Interviewer: The target is a HlyD family efflux transporter periplasmic adaptor subunit from a Phycisphaerales bacterium: MSVDQMTEAVAKGILEEVREDRIVLSIPHTDYQLHLVPTVPAAQLQPKLGKRVKGTIHAKALRIHPATGGGRFIEPVWGTPRIVAGKVLSADPEQKHAVIDLTVPFVVRTMDEQVFDGIIEPGRLVNFYVETGSSFTPLDG

The starting nanobody, numbered sequentially, is: EVQLVESGGGLVQAGGSLRLSCVASGITISLHAMAWYRQPPGNERDWVATIFLGITAYADSVKGRFTVSRDNAKNTLYLQMNSLEPEDTATYYCWDANNRIWGQGTLVTVSS

In silico complex, binder last:
Amino acid sequence: MSVDQMTEAVAKGILEEVREDRIVLSIPHTDYQLHLVPTVPAAQLQPKLGKRVKGTIHAKALRIHPATGGGRFIEPVWGTPRIVAGKVLSADPEQKHAVIDLTVPFVVRTMDEQVFDGIIEPGRLVNFYVETGSSFTPLDG
Amino acid sequence: EVQLVESGGGLVQAGGSLRLSCVASGITISLHAMAWYRQPPGNERDWVATIFLGITAYADSVKGRFTVSRDNAKNTLYLQMNSLEPEDTATYYCWDANNRIWGQGTLVTVSS
Repeated sequence: MSVDQMTEAVAKGILEEVREDRIVLSIPHTDYQLHLVPTVPAAQLQPKLGKRVKGTIHAKALRIHPATGGGRFIEPVWGTPRIVAGKVLSADPEQKHAVIDLTVPFVVRTMDEQVFDGIIEPGRLVNFYVETGSSFTPLDG
Repeated sequence: EVQLVESGGGLVQAGGSLRLSCVASGITISLHAMAWYRQPPGNERDWVATIFLGITAYADSVKGRFTVSRDNAKNTLYLQMNSLEPEDTATYYCWDANNRIWGQGTLVTVSS
């Protein structure tokens, strides 16, 4: 992942809750409150409670399709992400990853058999289901 | 202009059933992620169910009791609610995730 791809993958939010197995990240200028699994111990995040945080959001996608409707969304608005739509920022078919702007960027791992050509390319609109357990990895700073 | 109009709410005894409807105009619901949310009295609005393309997702609290569906010819979203409990008492809202549009809501009261 290039430096530019790493920058576009940075999610910014307000850390609303920290629990052992779950955080709640609110996304500024939206109604979204995302329930995410922290990849670091809760004690490391606790000092940032109520504050702005930066990190990467990681999700595992089922089959990714060309978008059928307009707009970007995450469903549910409050909860664990399940159904999403957005714009591809970057794609890596060899590593089976894509960075997708779902109103907030997600680093998405695809199924091994996912076709990228004509579907997962920068600027394309996609929609897909994600497995439960999308995670948050904080960045230092 | 997109409008979502819910109906079918009312008073029902615990263990009973209701079917909610949401008639949409200004969109083709078969192409959108459509959802039901509910707001219990004095509480925040909570997710209930979402249908997108033919796959459904449900909140744990309603799995096995509620079914979201749609009738594309009528451009109508449904929520079939069975085995109702007093904790299901809420105003139920239709939601178009693609356009971020809420309906007006329909009140469901489940008495013990």

Designer: The complexes are all models, so structures and binding outcomes are predicted rather than measured.

Interviewer: The first edit is A97L, in the binder's CDR3, where alanine rests against the target's F73 and E75. What happens?

Designer: Predicted binding is sharply reduced, and the nanobody cannot be placed reliably. Leucine is probably too large for that space. The starting sequence remains our template.

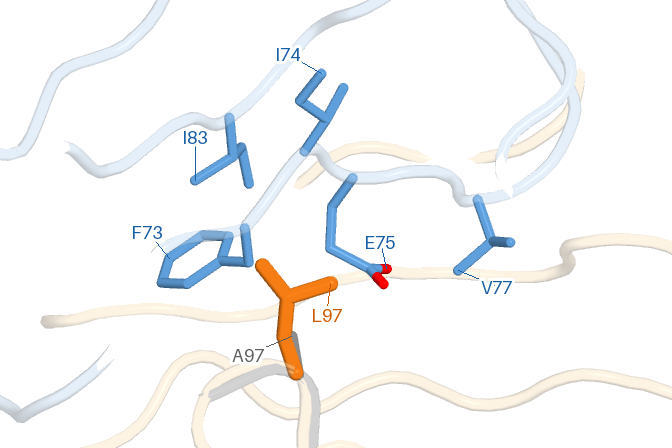
A97L near target F73 and E75, with old side chains gray, new ones orange and target residues blue. Dashes in these pictures mark polar contacts in a single prediction; the text follows the consensus of the predictions, so the two can differ.

Interviewer: What about L31E, A33Q, A97G and N98I together? In CDR1, L31's backbone hydrogen-bonds to target T68. A33, A97 and N98 all touch target F73, and N98 also bonds to the target's G70 backbone.

Designer: The modelled interaction gets much weaker, with no dependable pose. Reshaping so much around F73 may be responsible, but no edit can be singled out.

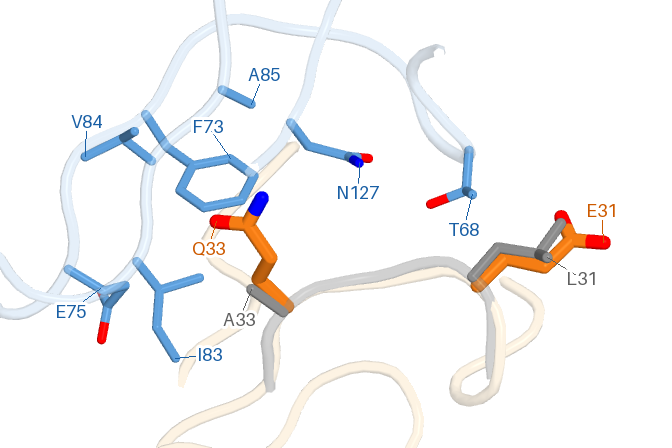
A33Q and L31E near target T68, F73 and E75.

Interviewer: And N98T alone, replacing the asparagine that meets target G70 and F73?

Designer: It is computed to be unfavorable. Threonine keeps the G70 hydrogen bond but leans on G70 instead of F73. Binder L31 and F52 gain contacts with that glycine loop, while F52 leaves target I83 and binder R100 loses its bond to target Y32. The losses seem to outweigh the gains.

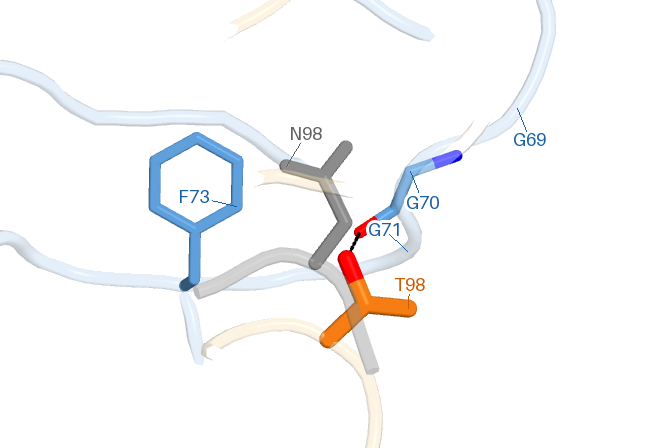
N98T with target G69, G70 and F73.

Interviewer: Next come L31H, at the backbone link to target T68, and A97Y, against target F73 and E75.

Designer: Predicted binding falls steeply, and no trustworthy complex emerges. Tyrosine may crowd position 97 as leucine seems to, though histidine's share is unknown.

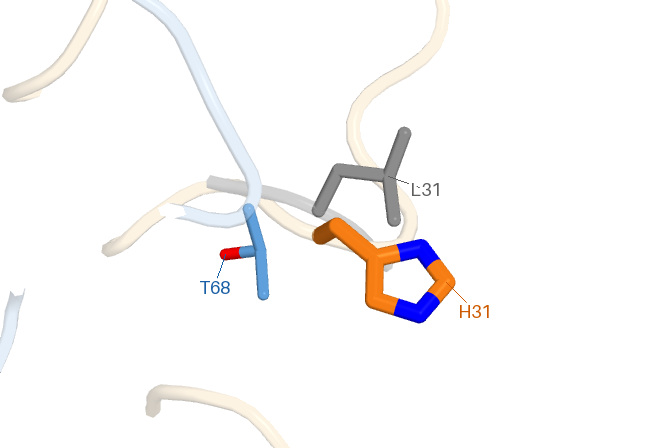
L31H beside target T68.

Interviewer: T56I changes a CDR2 residue with no consistent target contact. Does it matter?

Designer: Yes, predicted binding is improved, and this becomes the template. Isoleucine only grazes target Y129. A nonpolar neighbor may suit that ring, but so light a contact explains little.

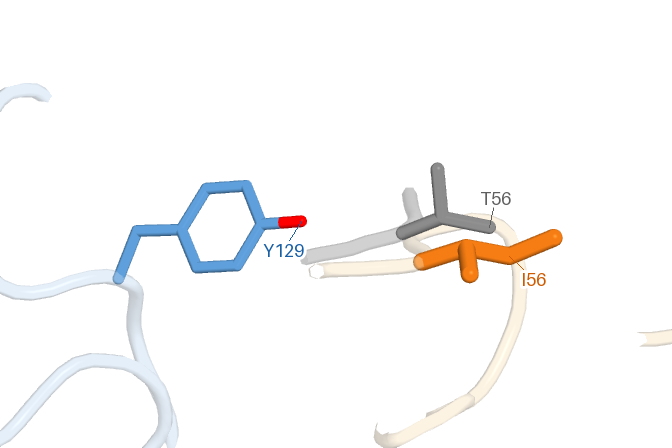
T56I beside target Y129.

Interviewer: Now T50I, F52Y, L53A and W95Y. Binder T50 and W95 hydrogen-bond to target E75, F52 lies against target F73, I83 and N127, and L53 brushes T68 and N127.

Designer: The combination is computed to be strongly unfavorable. I50 and Y95 still touch the target, but neither bonds to E75. Y52 loses I83, and binder N98 loses F73. Depriving a partly covered carboxylate of donors is plausibly costly, although these edits aren't tested separately.

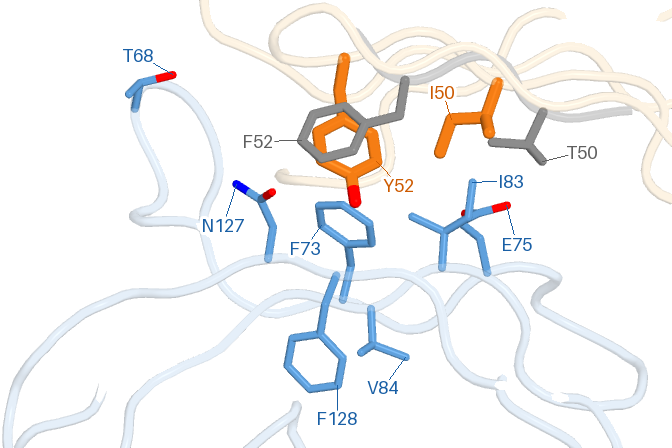
F52Y and T50I among target F73, E75, I83 and N127.

Interviewer: How does N98S fare, again changing the contact with target G70 and F73?

Designer: The modelled interaction gets weaker. Like threonine, serine keeps the G70 bond and gives up F73. Binder L31 and F52 gain contact with G70, and W47 with target R82, but F52 again leaves I83. In this setting, a shorter residue seems to cost useful packing.

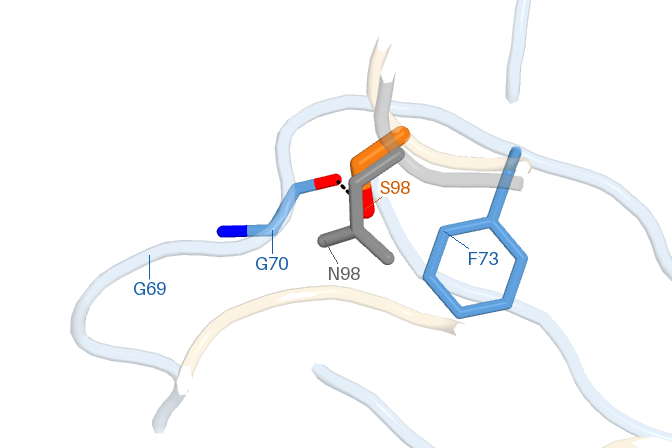
N98S with target G69, G70 and F73.

Interviewer: Consider L31I with F52P. In this template, L31 skims target G69, while F52 meets F73, I83 and N127.

Designer: Predicted binding is greatly reduced, leaving the pose uncertain. Proline removes an aromatic ring and constrains the backbone, so it is my suspect, though I can't clear isoleucine.

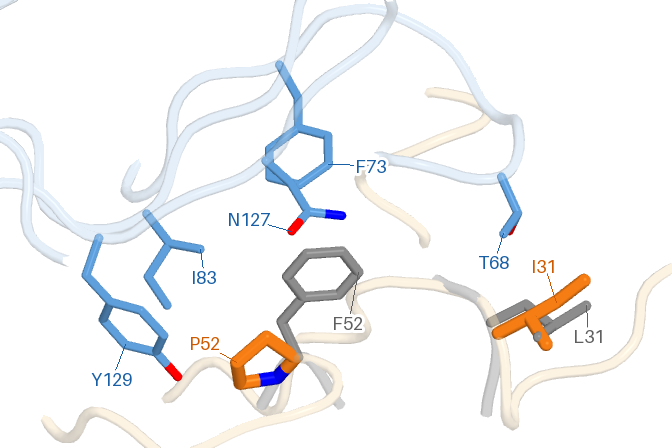
F52P and L31I near target T68, F73, I83 and N127.

Interviewer: What does L31T alone do to that light touch on target G69?

Designer: Predicted binding is essentially unchanged, so the template stays. Threonine makes no lasting target contact, while binder N98 now also rests on G70. The leucine side chain apparently contributes little.

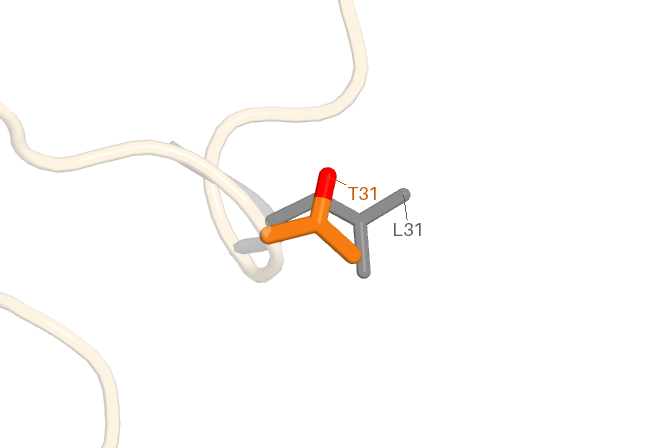
L31T, with no target residue close enough to draw.

Interviewer: Then A33G and I55L. A33 sits against target F73, and I55, in CDR2, against target Y129.

Designer: The modelled interaction gets stronger, and both edits enter the template. Glycine only brushes F73, but leucine reaches target I83, N127 and F128 as well as Y129. Binder Y37 adds packing with E75, W47 gains R82, and F52 trades I83 for A85. Leucine's different branching may fit these strands better, though glycine could share the credit.

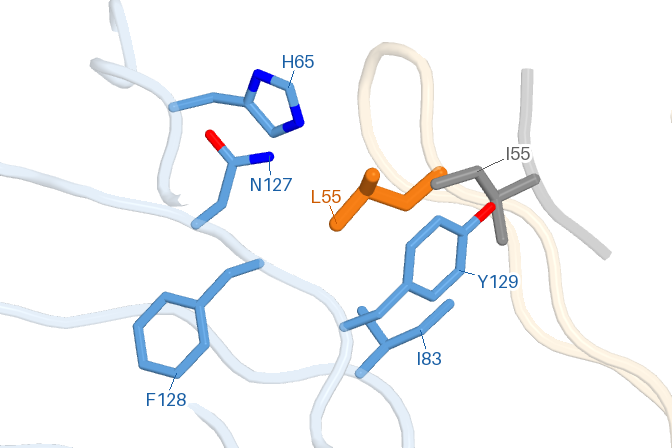
I55L among target I83, N127, F128 and Y129.

Interviewer: What of G33K and L53M? G33 just reaches target F73, and L53 now lies on target A67.

Designer: They are computed to be highly unfavorable, with no reliable placement. A long, charged lysine probably fits poorly beside F73, but methionine's effect isn't isolated.

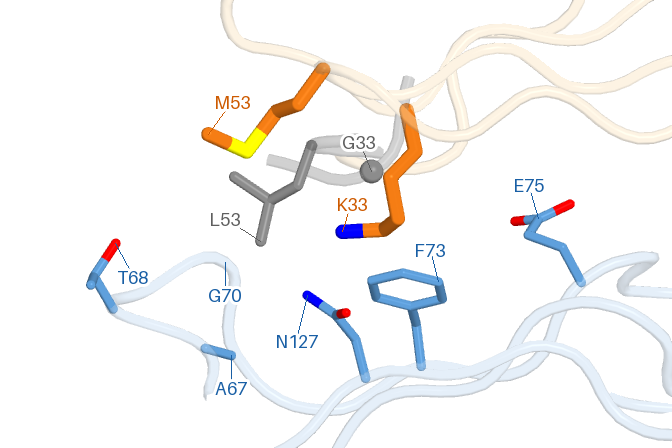
G33K and L53M near target A67, T68 and F73.

Interviewer: Take G33M, W95L, A97Y and N98D. G33, A97 and N98 border target F73, N98 bonds to G70, and W95 bonds to E75 while touching V77.

Designer: Predicted binding drops a long way, and the complex is poorly defined. The edits add bulk around F73 and remove donors, including one for E75. Either could contribute.

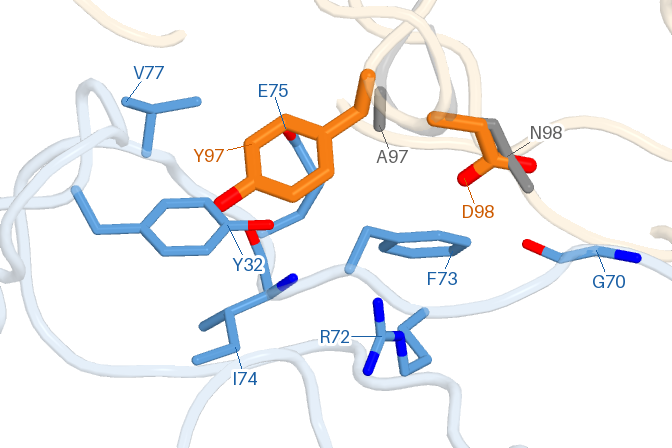
A97Y and N98D near target G70, F73 and E75.

Interviewer: And T50N, W95L, A97R and N98Q? That changes the same CDR3 contacts, plus T50's bond to target E75 and contact with I83.

Designer: Here the modelled interaction is far weaker, without a credible pose. Arginine might seem a natural partner for E75, but position 97 probably lacks room. The other edits leave the cause uncertain.

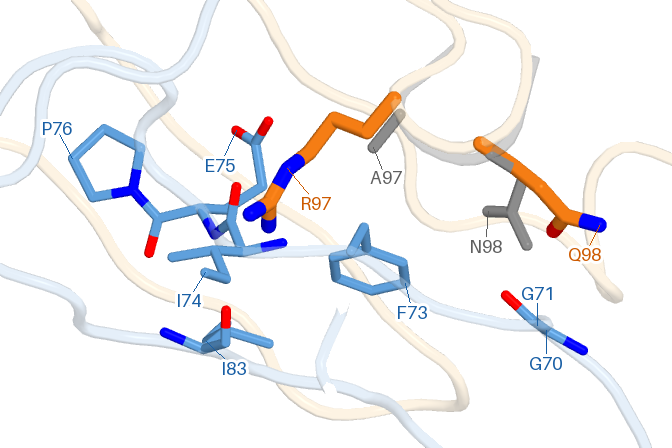
A97R and N98Q near target G70, F73 and E75.

Interviewer: Next are L31T, F52H, G54D and N98S. L31 skims target G69 and G70, F52 contacts F73, A85 and N127, G54 grazes Y129, and N98 meets G70 and F73.

Designer: Predicted binding is improved, making this the template. H52 stays against F73 and N127 and adds hydrogen bonds to N127 and the G69 backbone. T31 rests on G69 and bonds backbone to backbone with G70. S98 holds G70, and D54 still only grazes Y129. On earlier templates, L31T alone is computed to be neutral and N98S unfavorable. Histidine's polar ring may therefore be the difference, or the edits may work together.

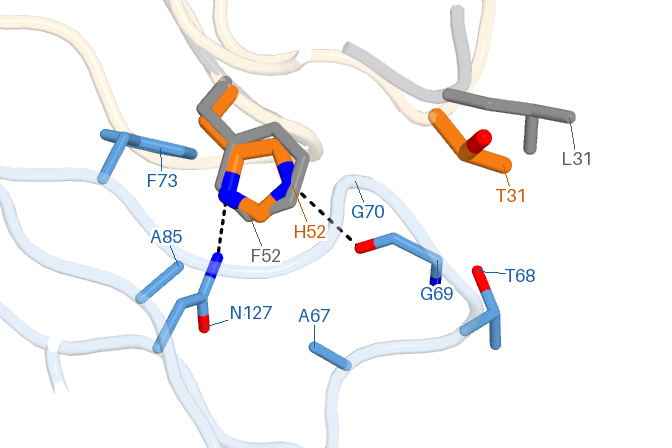
F52H and L31T with target G69, G70, F73 and N127.

Interviewer: What about T31N, G33A, Y58N and R100N? T31 holds target G69 and G70, G33 and Y58 lightly touch F73 and R82 respectively, and R100 hydrogen-bonds to T103.

Designer: Predicted binding is severely reduced, with no settled pose, so none is kept. Losing the hold on the glycine loop or T103 could matter. Alanine at 33 is tolerated in earlier templates, so it is a less obvious cause.

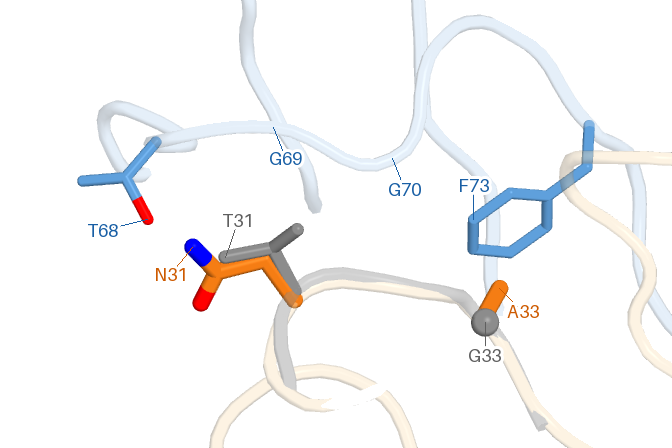
T31N and G33A near target G69, G70 and F73.

Interviewer: Which design comes out best overall?

Designer: The one carrying L31T, A33G, F52H, G54D, I55L, T56I and N98S. Its predicted binding is greatly improved over the start, and its interface is modelled with confidence: EVQLVESGGGLVQAGGSLRLSCVASGITISTHGMAWYRQPPGNERDWVATIHLDLIAYADSVKGRFTVSRDNAKNTLYLQMNSLEPEDTATYYCWDASNRIWGQGTLVTVSS

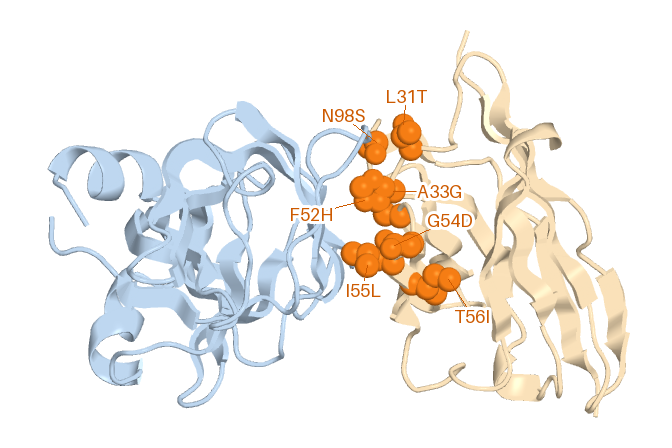
The final complex, with the target pale blue, the binder pale orange and changed side chains as orange spheres.

Interviewer: So what does this target want from a binder?

Designer: The predictions favor hydrogen-bond donors around target E75, supplied by binder Y37, T50 and W95. Framework Y37, R45, W47 and W102 cover the target's P76, V77 and W78, though none is varied here. Beside target F73, the favored designs have small residues: alanine at 97, and glycine or alanine at 33.

The target's G69 and G70 offer backbone partners for binder T31, H52 and S98, with H52 also bonding to N127 and R100 to T103. Nonpolar L55 and I56 suit the patch around target Y129.

The predictions argue against enlarging position 97 or shortening N98 on its own. More tentatively, since those edits come in groups, they disfavor bulk at 33, proline at 52 and removing the donors to E75.